# Fitting a minibinder to WhiB

This site on the Actinomycetota transcriptional regulator WhiB mixes aromatic rings with acidic side chains and exposed loop backbone. The chemical problem is to cover the nonpolar surface without leaving the polar groups beside it cut off from water and short of partners.

Target sequence: MVDAWDWQYDGACRNLDTELFFHPEGERGSTRRRRAANAKAICANCPVIDQCREYALAAQEPYGIWGGMTEEERREEIRSKTRRVS

Starting 92-residue minibinder: SEAALLRRLERILRRVEELIRLVKRYRLSEEDLRHLERLRERVRVHYERVKKNGAEADRFASALFNAKALEKMMSKLARAVERRIREKRRRQ

In silico complex, binder last:
Amino acid sequence: MVDAWDWQYDGACRNLDTELFFHPEGERGSTRRRRAANAKAICANCPVIDQCREYALAAQEPYGIWGGMTEEERREEIRSKTRRVS
Amino acid sequence: SEAALLRRLERILRRVEELIRLVKRYRLSEEDLRHLERLRERVRVHYERVKKNGAEADRFASALFNAKALEKMMSKLARAVERRIREKRRRQ
């Protein structure tokens, strides 16, 4: 009965628009940075931020802002871990 | 509603299965397949969760958010798969 997904029901984002956490196609520059900053501010107050972050890193989520981390930040963290493990 | 949410998740699942078939048919990378198989499992787990707990109002908002997020991830993966198919055909 232990379900690795139970934490999602407690997320601070649960009543918000998913567009706040996913970059539209082609978004770049200041608009992209603003969306990331806004999403991070929401994640900073999330009671399950650690679980969300750990999930996204373990699953190697390629898209979206998860656990206060951008797509770019996760890619770099994953690259760093892969280099250290191998 | 709960029924509409389940129908959305079913559509996502069908689309992900279709993408998995395309990855296999065009012999795309194992990484593409892993991403899609991981997404398939996430959709299945969420579908079952909604069936069990989706009627409660507070949990419904979270379930709807999660379903929409899964849909966005599926759409992005679909575009990536389409691009890789075009690239593979050009090399053949």
């Amino acid at each position: 009965m232990v379900d690795a997904w139970d934490w999602q029901y407690d997320g601070a984002c649960r009543n918000l628009d998913t567009e706040l956490f996913f970059h539209p196609e082609g978004e770049r520059g200041s608009t992209r940075r603003r969306r990331a900053a806004n999403a991070k501010a929401i994640c900073a107050n999330c009671p399950v931020i650690d679980q969300c972050r750990e999930y996204a890193l373990a699953a190697q989520e390629p898209y979206g802002i998860w656990g206060g981390m951008t797509e770019e930040e996760r890619r770099e963290e994953i690259r760093s871990k892969t280099r250290r493990v191998s | 509603s709960e029924a509409a949410l389940l129908r959305r998740l079913e559509r996502i699942l069908r689309r992900v299965e279709e993408l998995i078939r395309l990855v296999k048919r065009y012999r795309l990378s194992e990484e593409d397949l892993r991403h899609l198989e991981r997404l398939r499992e996430r959709v299945r787990v969420h579908y079952e969760r909604v069936k069990k707990n989706g009627a409660e109002a507070d949990r419904f908002a979270s379930a709807l958010f999660n379903a929409k997020a899964l849909e966005k991830m599926m759409s992005k993966l679909a575009r990536a798969v389409e691009r890789r198919i075009r690239e593979k055909r050009r090399r053949q």

Every structure and outcome here is a computed prediction, and none has been measured at the bench. Each variant is made from, and compared with, the incumbent, the best design so far. Residues belong to the binder unless marked as the target's.

## Variant 1

Problem: What do D58E in helix 3 and A80S in helix 4 do?

Solution: Predicted affinity is about the same, and the incumbent stays. Asp58 only grazes target Arg14, and Glu58 finds no lasting partner. Alanine and serine at 80 both just reach target Tyr63, so little is at stake.

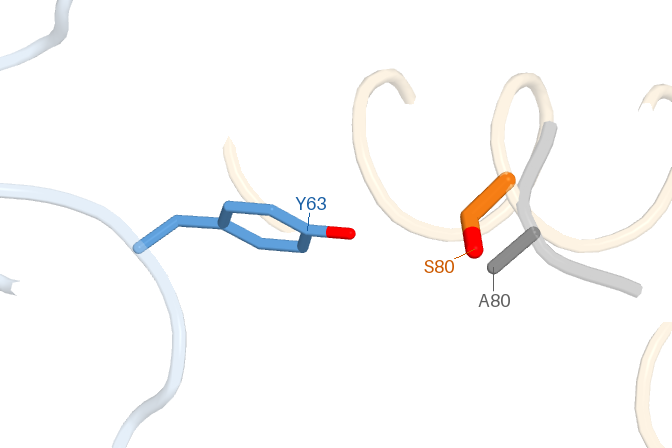
A80S beside target Tyr63, with the old side chain gray, the new one orange and the target blue. In every panel, a dashed line is a polar contact in that particular model; the discussion ignores those that don't recur across predictions.

## Variant 2

Problem: How do R59M in helix 3 and A80L fare together?

Solution: The predicted effect is negative, and both are dropped. Arg59 lies against target Tyr9 in the incumbent, but the variant cannot be placed reliably, so its contacts offer no explanation.

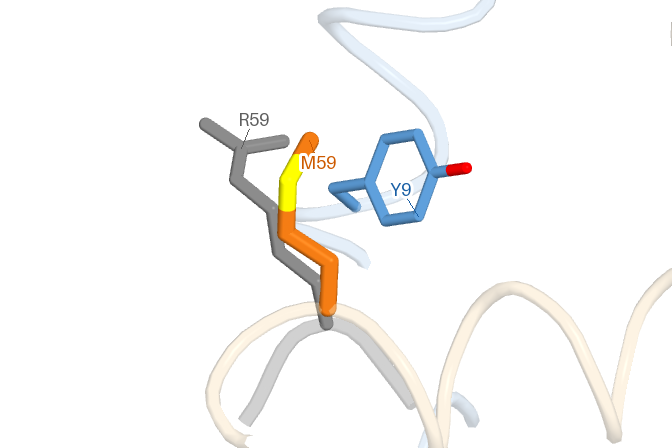
R59M with target Tyr9.

## Variant 3

Problem: What follows from V45L in helix 2?

Solution: Little change is predicted, and valine stays. Val45 rests on target Trp5, whereas the larger leucine only brushes it.

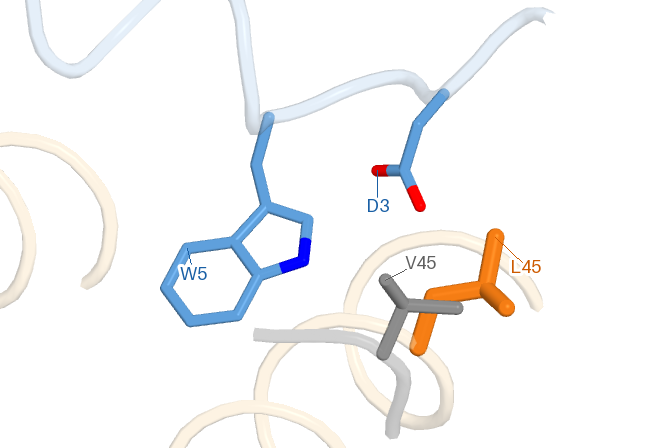
V45L with target Asp3 and Trp5.

## Variant 4

Problem: What about A63H, in the loop before helix 4, with K72I in that helix?

Solution: Predicted affinity is higher, making this the incumbent. Ala63 hardly reaches target Tyr9, while His63 packs against it and forms a hydrogen bond. Ile72 gives up lysine's salt bridge to target Glu19 but keeps contact with target Phe22 and adds target Thr18, plausible partners for a branched hydrocarbon. Either replacement could be responsible.

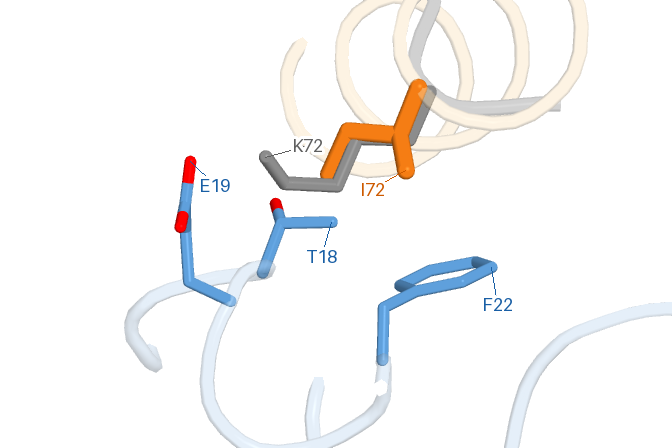
K72I with target Thr18, Glu19 and Phe22.

## Variant 5

Problem: What happens when M73Q puts an amide in helix 4?

Solution: The predicted effect is neutral, so methionine remains. Met73 lies against target Phe22 and Trp66. In a shifted pose, Gln73 instead hydrogen-bonds to target Glu61 and meets target Pro62 and Tyr63, perhaps an even trade.

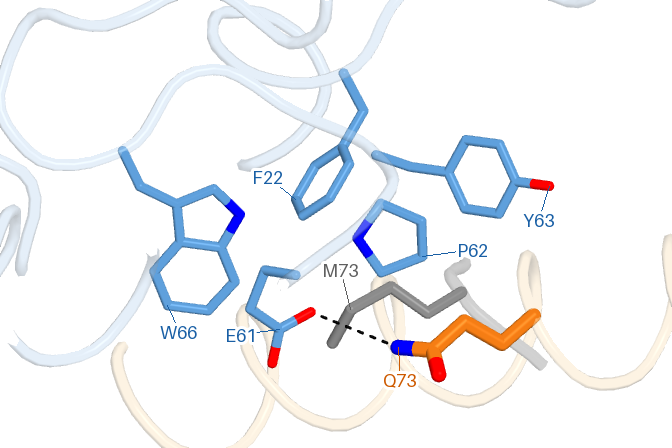
M73Q with target Phe22, Glu61, Pro62, Tyr63 and Trp66.

## Variant 6

Problem: What do R49K in helix 2 and F60K in helix 3 do?

Solution: The pair is expected to enhance affinity and is carried forward. Lys49 loses arginine's hydrogen bonds to target Gln8 and Tyr9, but forms salt bridges with target Asp6 as well as Asp3. That charge pairing may explain the gain. Position 60 has no stable target contact before or after, though an indirect contribution is possible.

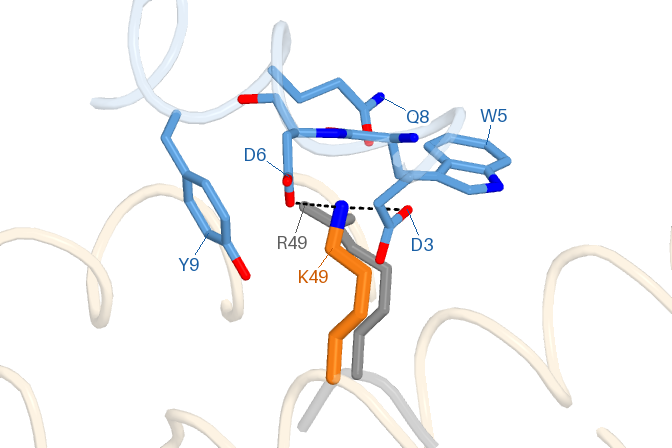
R49K with target Asp3, Trp5, Asp6, Gln8 and Tyr9.

## Variant 7

Problem: How do R42K in helix 2 and R59K fare?

Solution: Predicted affinity hardly moves, and the arginines stay. Lys42 loses Arg42's hydrogen bond to target Tyr55 but still meets target Trp5 and pairs with target Glu61. Lys59, like arginine, lies against target Tyr9. Lysine seems to preserve most of both roles.

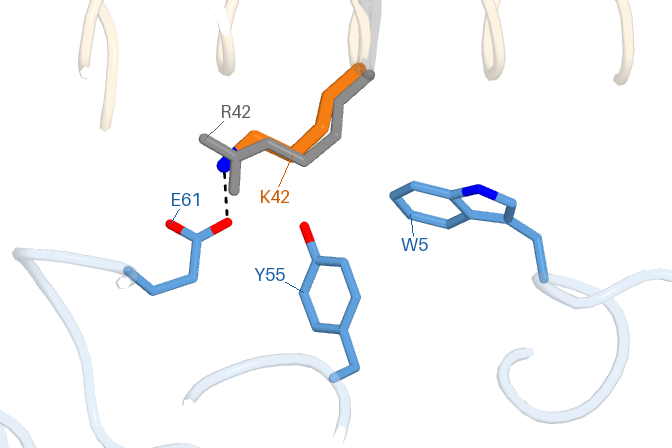
R42K with target Trp5, Tyr55 and Glu61.

## Variant 8

Problem: What if R59K is combined with M73Q?

Solution: Predicted affinity is lower, and the incumbent holds. Lys59 keeps its contact with target Tyr9, while Gln73 again leaves target Phe22 and Trp66 for target Glu61. The pose shifts, parting His35, Arg38 and Arg42 from target Pro62, Ala59 and Trp5, respectively. These losses may outweigh new contacts elsewhere, although each replacement appears in an earlier neutral variant.

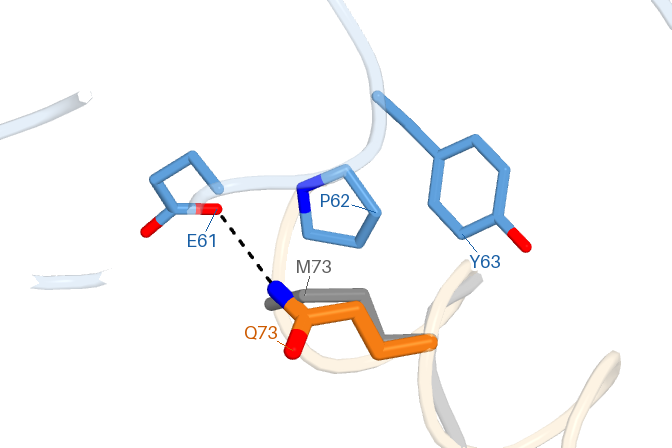
M73Q with target Glu61, Pro62 and Tyr63, the old binder overlaid on the new pose.

## Variant 9

Problem: What do L77P and R79M do in helix 4?

Solution: The predicted effect is strongly negative, and neither is kept. Positions 77 and 79 still touch target Tyr63 and Glu25, respectively, so their contacts explain little. Proline lacks the backbone NH that a helix uses, making distortion a likely but unisolated cause.

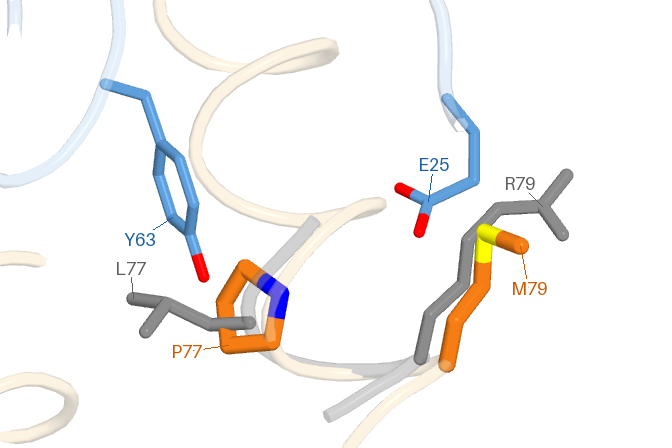
R79M and L77P with target Glu25 and Tyr63.

## Variant 10

Problem: What comes of F65D in the loop together with L77F?

Solution: The pair is expected to reduce affinity greatly and is discarded. In the incumbent, Phe65 nestles among target Cys13, Arg14, Leu16, Thr18 and Phe21, and Leu77 meets target Tyr63. No dependable pose emerges for the variant. Exchanging a well-packed ring for a carboxylate is probably costly, though Phe77 may contribute.

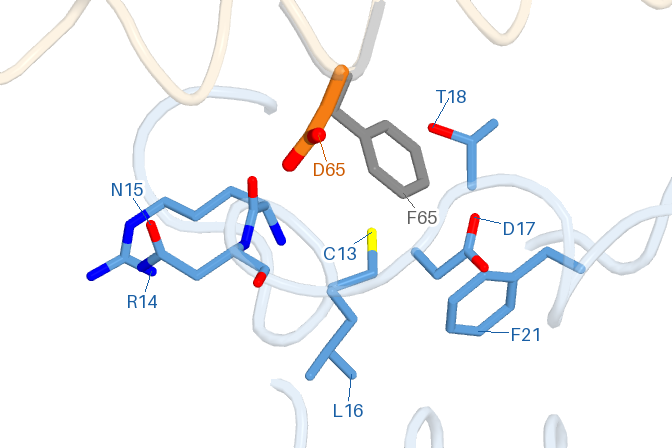
F65D overlaid on the earlier pose, with target Cys13 through Thr18 and Phe21.

## Variant 11

Problem: What does H63P alone do in the loop?

Solution: Predicted affinity is much higher, and this becomes the incumbent. Histidine's contacts with target Tyr9 disappear as the pose shifts. Pro63 settles against target Cys13, Thr18 and Phe21, its backbone hydrogen-bonding to that threonine. Phe65 now sits among target Trp5, Trp7, Gln8, Tyr55 and Trp66, and the backbones of Lys60 and Ser62 bond to target Arg14 and Gln8. Proline's restricted ring may favor a loop shape that fits this surface.

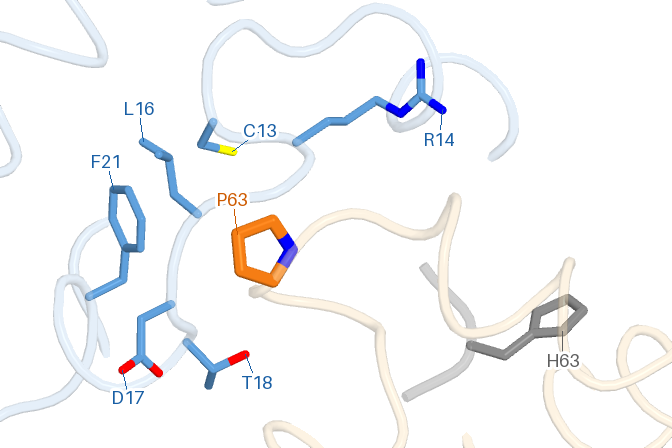
H63P with target Cys13, Thr18, Phe21 and their neighbours, the old binder overlaid on the new pose.

## Variant 12

Problem: What if P63S and L64P move the proline along one place?

Solution: The predicted effect is negative, so the incumbent stands. Ser63 hydrogen-bonds to the backbone of target Cys13 and Leu16 but loses target Thr18. Leu64 spans target Phe21, Phe22 and Trp66, whereas Pro64 retains only the tryptophan. Reduced aromatic coverage may be the cost.

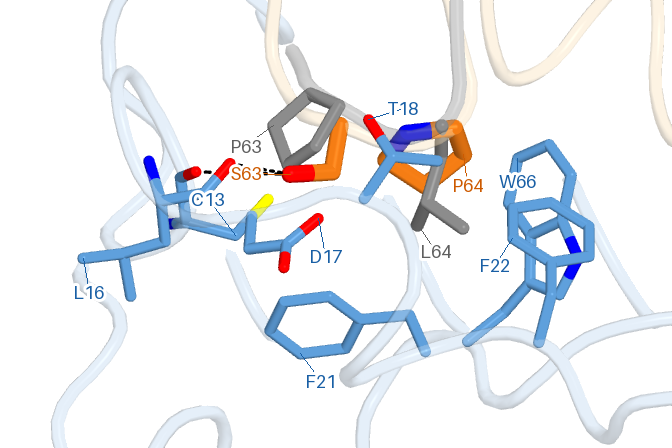
P63S and L64P with target Cys13, Leu16, Thr18, Phe21, Phe22 and Trp66.

## Variant 13

Problem: How do R59Q and K60W in helix 3 fare?

Solution: Affinity is predicted to hold level, and neither is adopted. Both residues at 59 merely skim target Asn15. Trp60 adds packing against target Tyr9 without evident benefit and keeps the backbone bond to target Arg14.

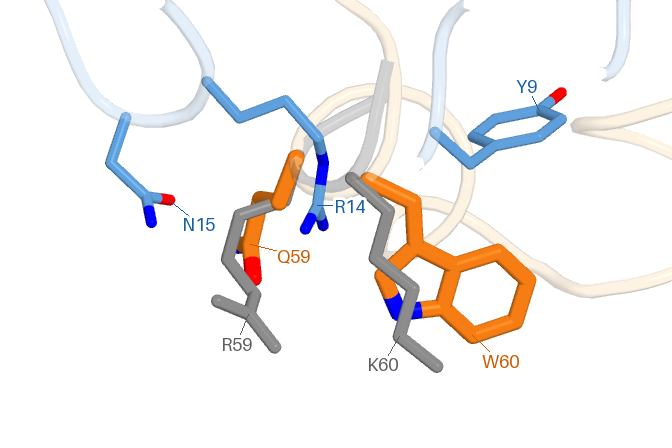
K60W and R59Q with target Tyr9, Arg14 and Asn15.

## Variant 14

Problem: What about L64P with K88L in helix 4?

Solution: Predicted affinity is far lower, and both are rejected. Position 88 has no persistent target contact either way, which points toward the loop. Pro64 again loses leucine's packing against target Phe21 and Phe22, and Pro63's backbone bond to target Thr18 disappears.

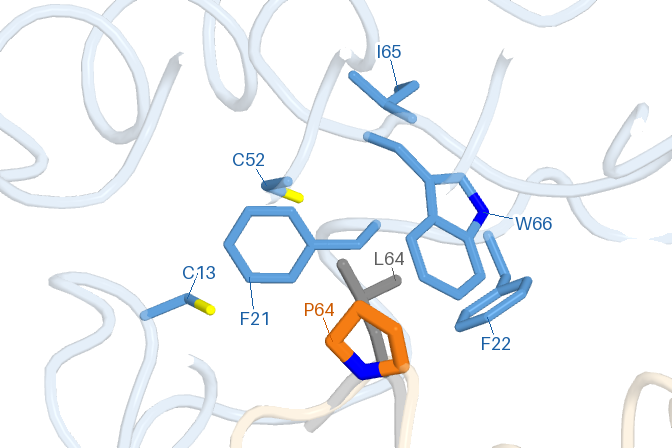
L64P with target Phe21, Phe22, Trp66 and nearby residues.

## Variant 15

Problem: What do F65Y in the loop and A69I in helix 4 do?

Solution: They are expected to reduce affinity sharply, and the incumbent remains. Tyr65 keeps phenylalanine's partners, and Ile69 reaches target Thr18 as well as Phe22. However, Leu64 loses target Phe21, and Lys60 and Asn66 lose hydrogen bonds to target Arg14 and Thr18. Either larger side chain might be displacing the loop.

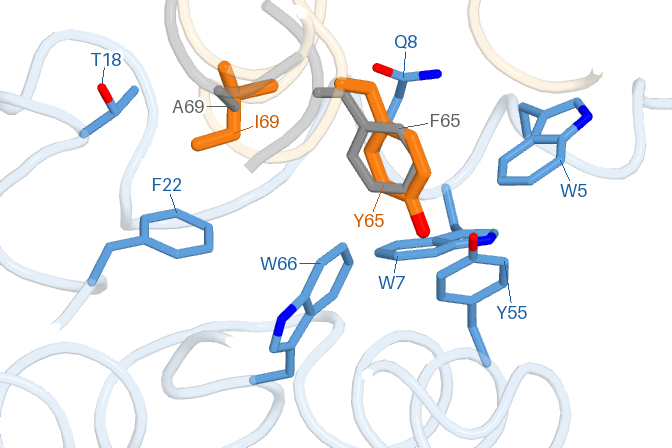
F65Y and A69I with target Trp5, Trp7, Gln8, Thr18, Phe22, Tyr55 and Trp66.

## Variant 16

Problem: What follows from E41K in helix 2 with L64G?

Solution: The pair has a negative predicted effect and is set aside. Lys41 loses glutamate's contact with target Trp5. Gly64, lacking a side chain, leaves target Phe21 and scarcely reaches target Phe22 and Trp66. Lost packing at 64 is again a plausible cause.

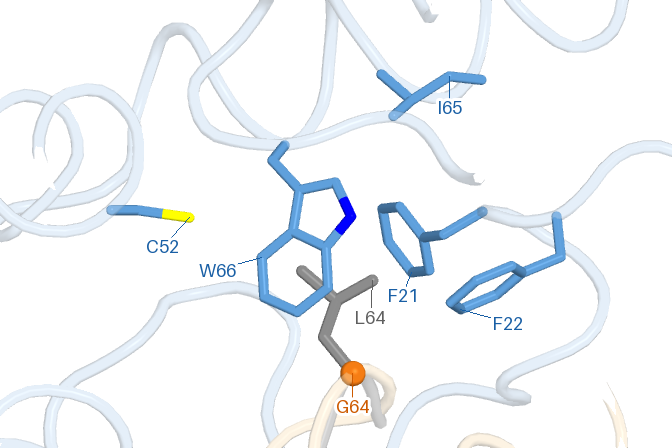
L64G with target Phe21, Phe22, Cys52, Ile65 and Trp66.

## Variant 17

Problem: What does A57V do in helix 3?

Solution: No real change in affinity is expected, and alanine stays. Valine gains only a glancing contact with target Tyr9, while Lys49 loses its salt bridge to target Asp3.

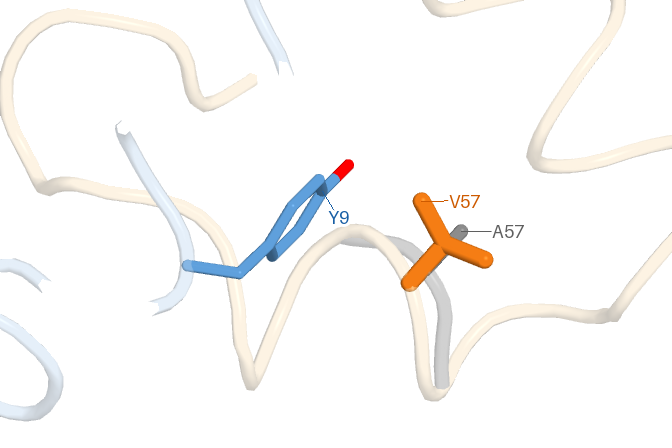
A57V with target Tyr9.

## Variant 18

Problem: How does L36A in helix 2 fare?

Solution: Predicted affinity is similar, and leucine is retained. Neither side chain steadily engages the target, which probably explains the tolerance.

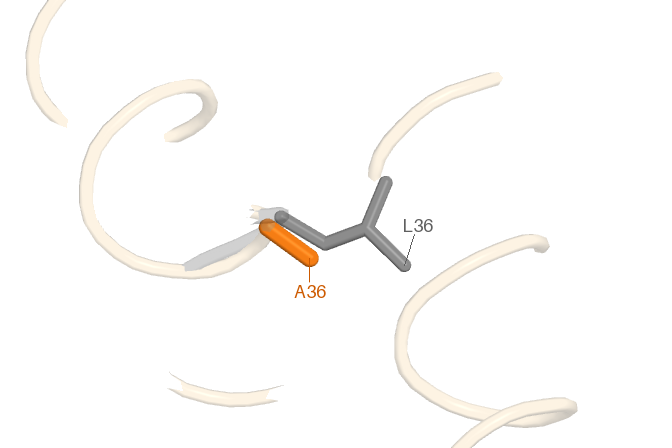
L36A, with no target residue near enough to draw.

## Variant 19

Problem: What do E41N and R79N do together?

Solution: The predicted effect is roughly neutral, leaving the incumbent in place. Asn41 largely withdraws from target Trp5, and Asn79 loses arginine's salt bridge to target Glu25. These contacts appear dispensable.

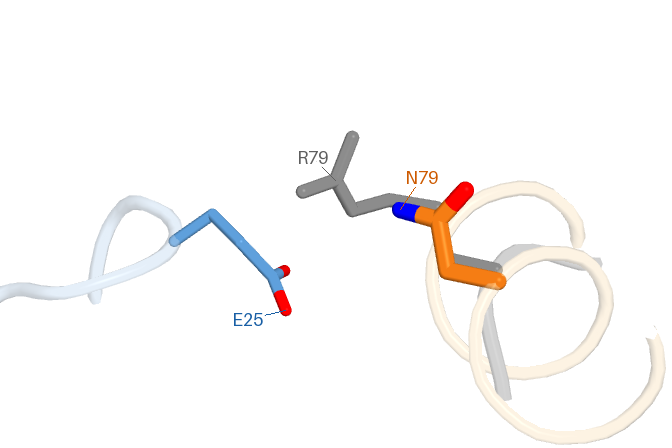
R79N with target Glu25.

## What this target wants

The best design is variant 11, with predicted affinity far higher than the start's. It carries R49K, F60K, A63P (by way of histidine) and K72I.

Final sequence: SEAALLRRLERILRRVEELIRLVKRYRLSEEDLRHLERLRERVRVHYEKVKKNGAEADRKASPLFNAKALEIMMSKLARAVERRIREKRRRQ

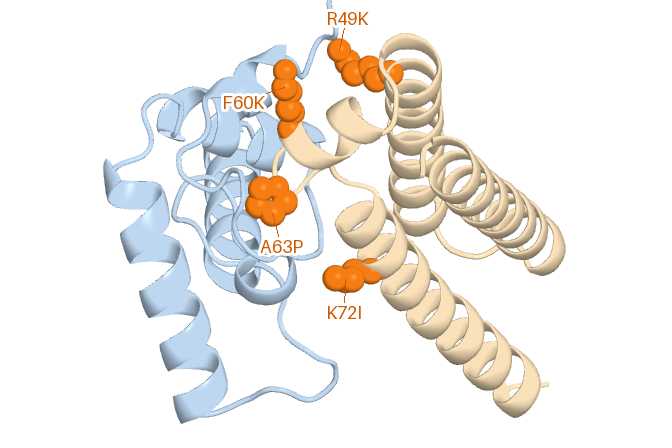
The final complex, with the target pale blue, the binder pale orange and side chains changed from the start as orange spheres.

The predictions favor a closely fitted nonpolar loop: Pro63 against target Cys13, Thr18 and Phe21, Leu64 across target Phe21, Phe22 and Trp66, and Phe65 among the target's tryptophans. Only the proline's benefit is isolated by a single replacement. Nearby, small Ala69 and hydrophobic Ile72 and Met73 cover target Phe22, and Leu77 meets target Tyr63.

Around this core, the favored design sets positive charges against the target's acids: Arg42 with target Glu61, Lys49 with target Asp3 and Asp6, Lys68 with target Asp17 and Glu19, and Lys76 with target Glu25. Positions 36, 57 and 58 tolerate the replacements tried.

The predictions disfavor variants with proline or glycine at 64, proline at helical position 77, aspartate at 65, or added bulk at 65 and 69 together. Each of those warnings rests on paired replacements, so the blame remains an inference.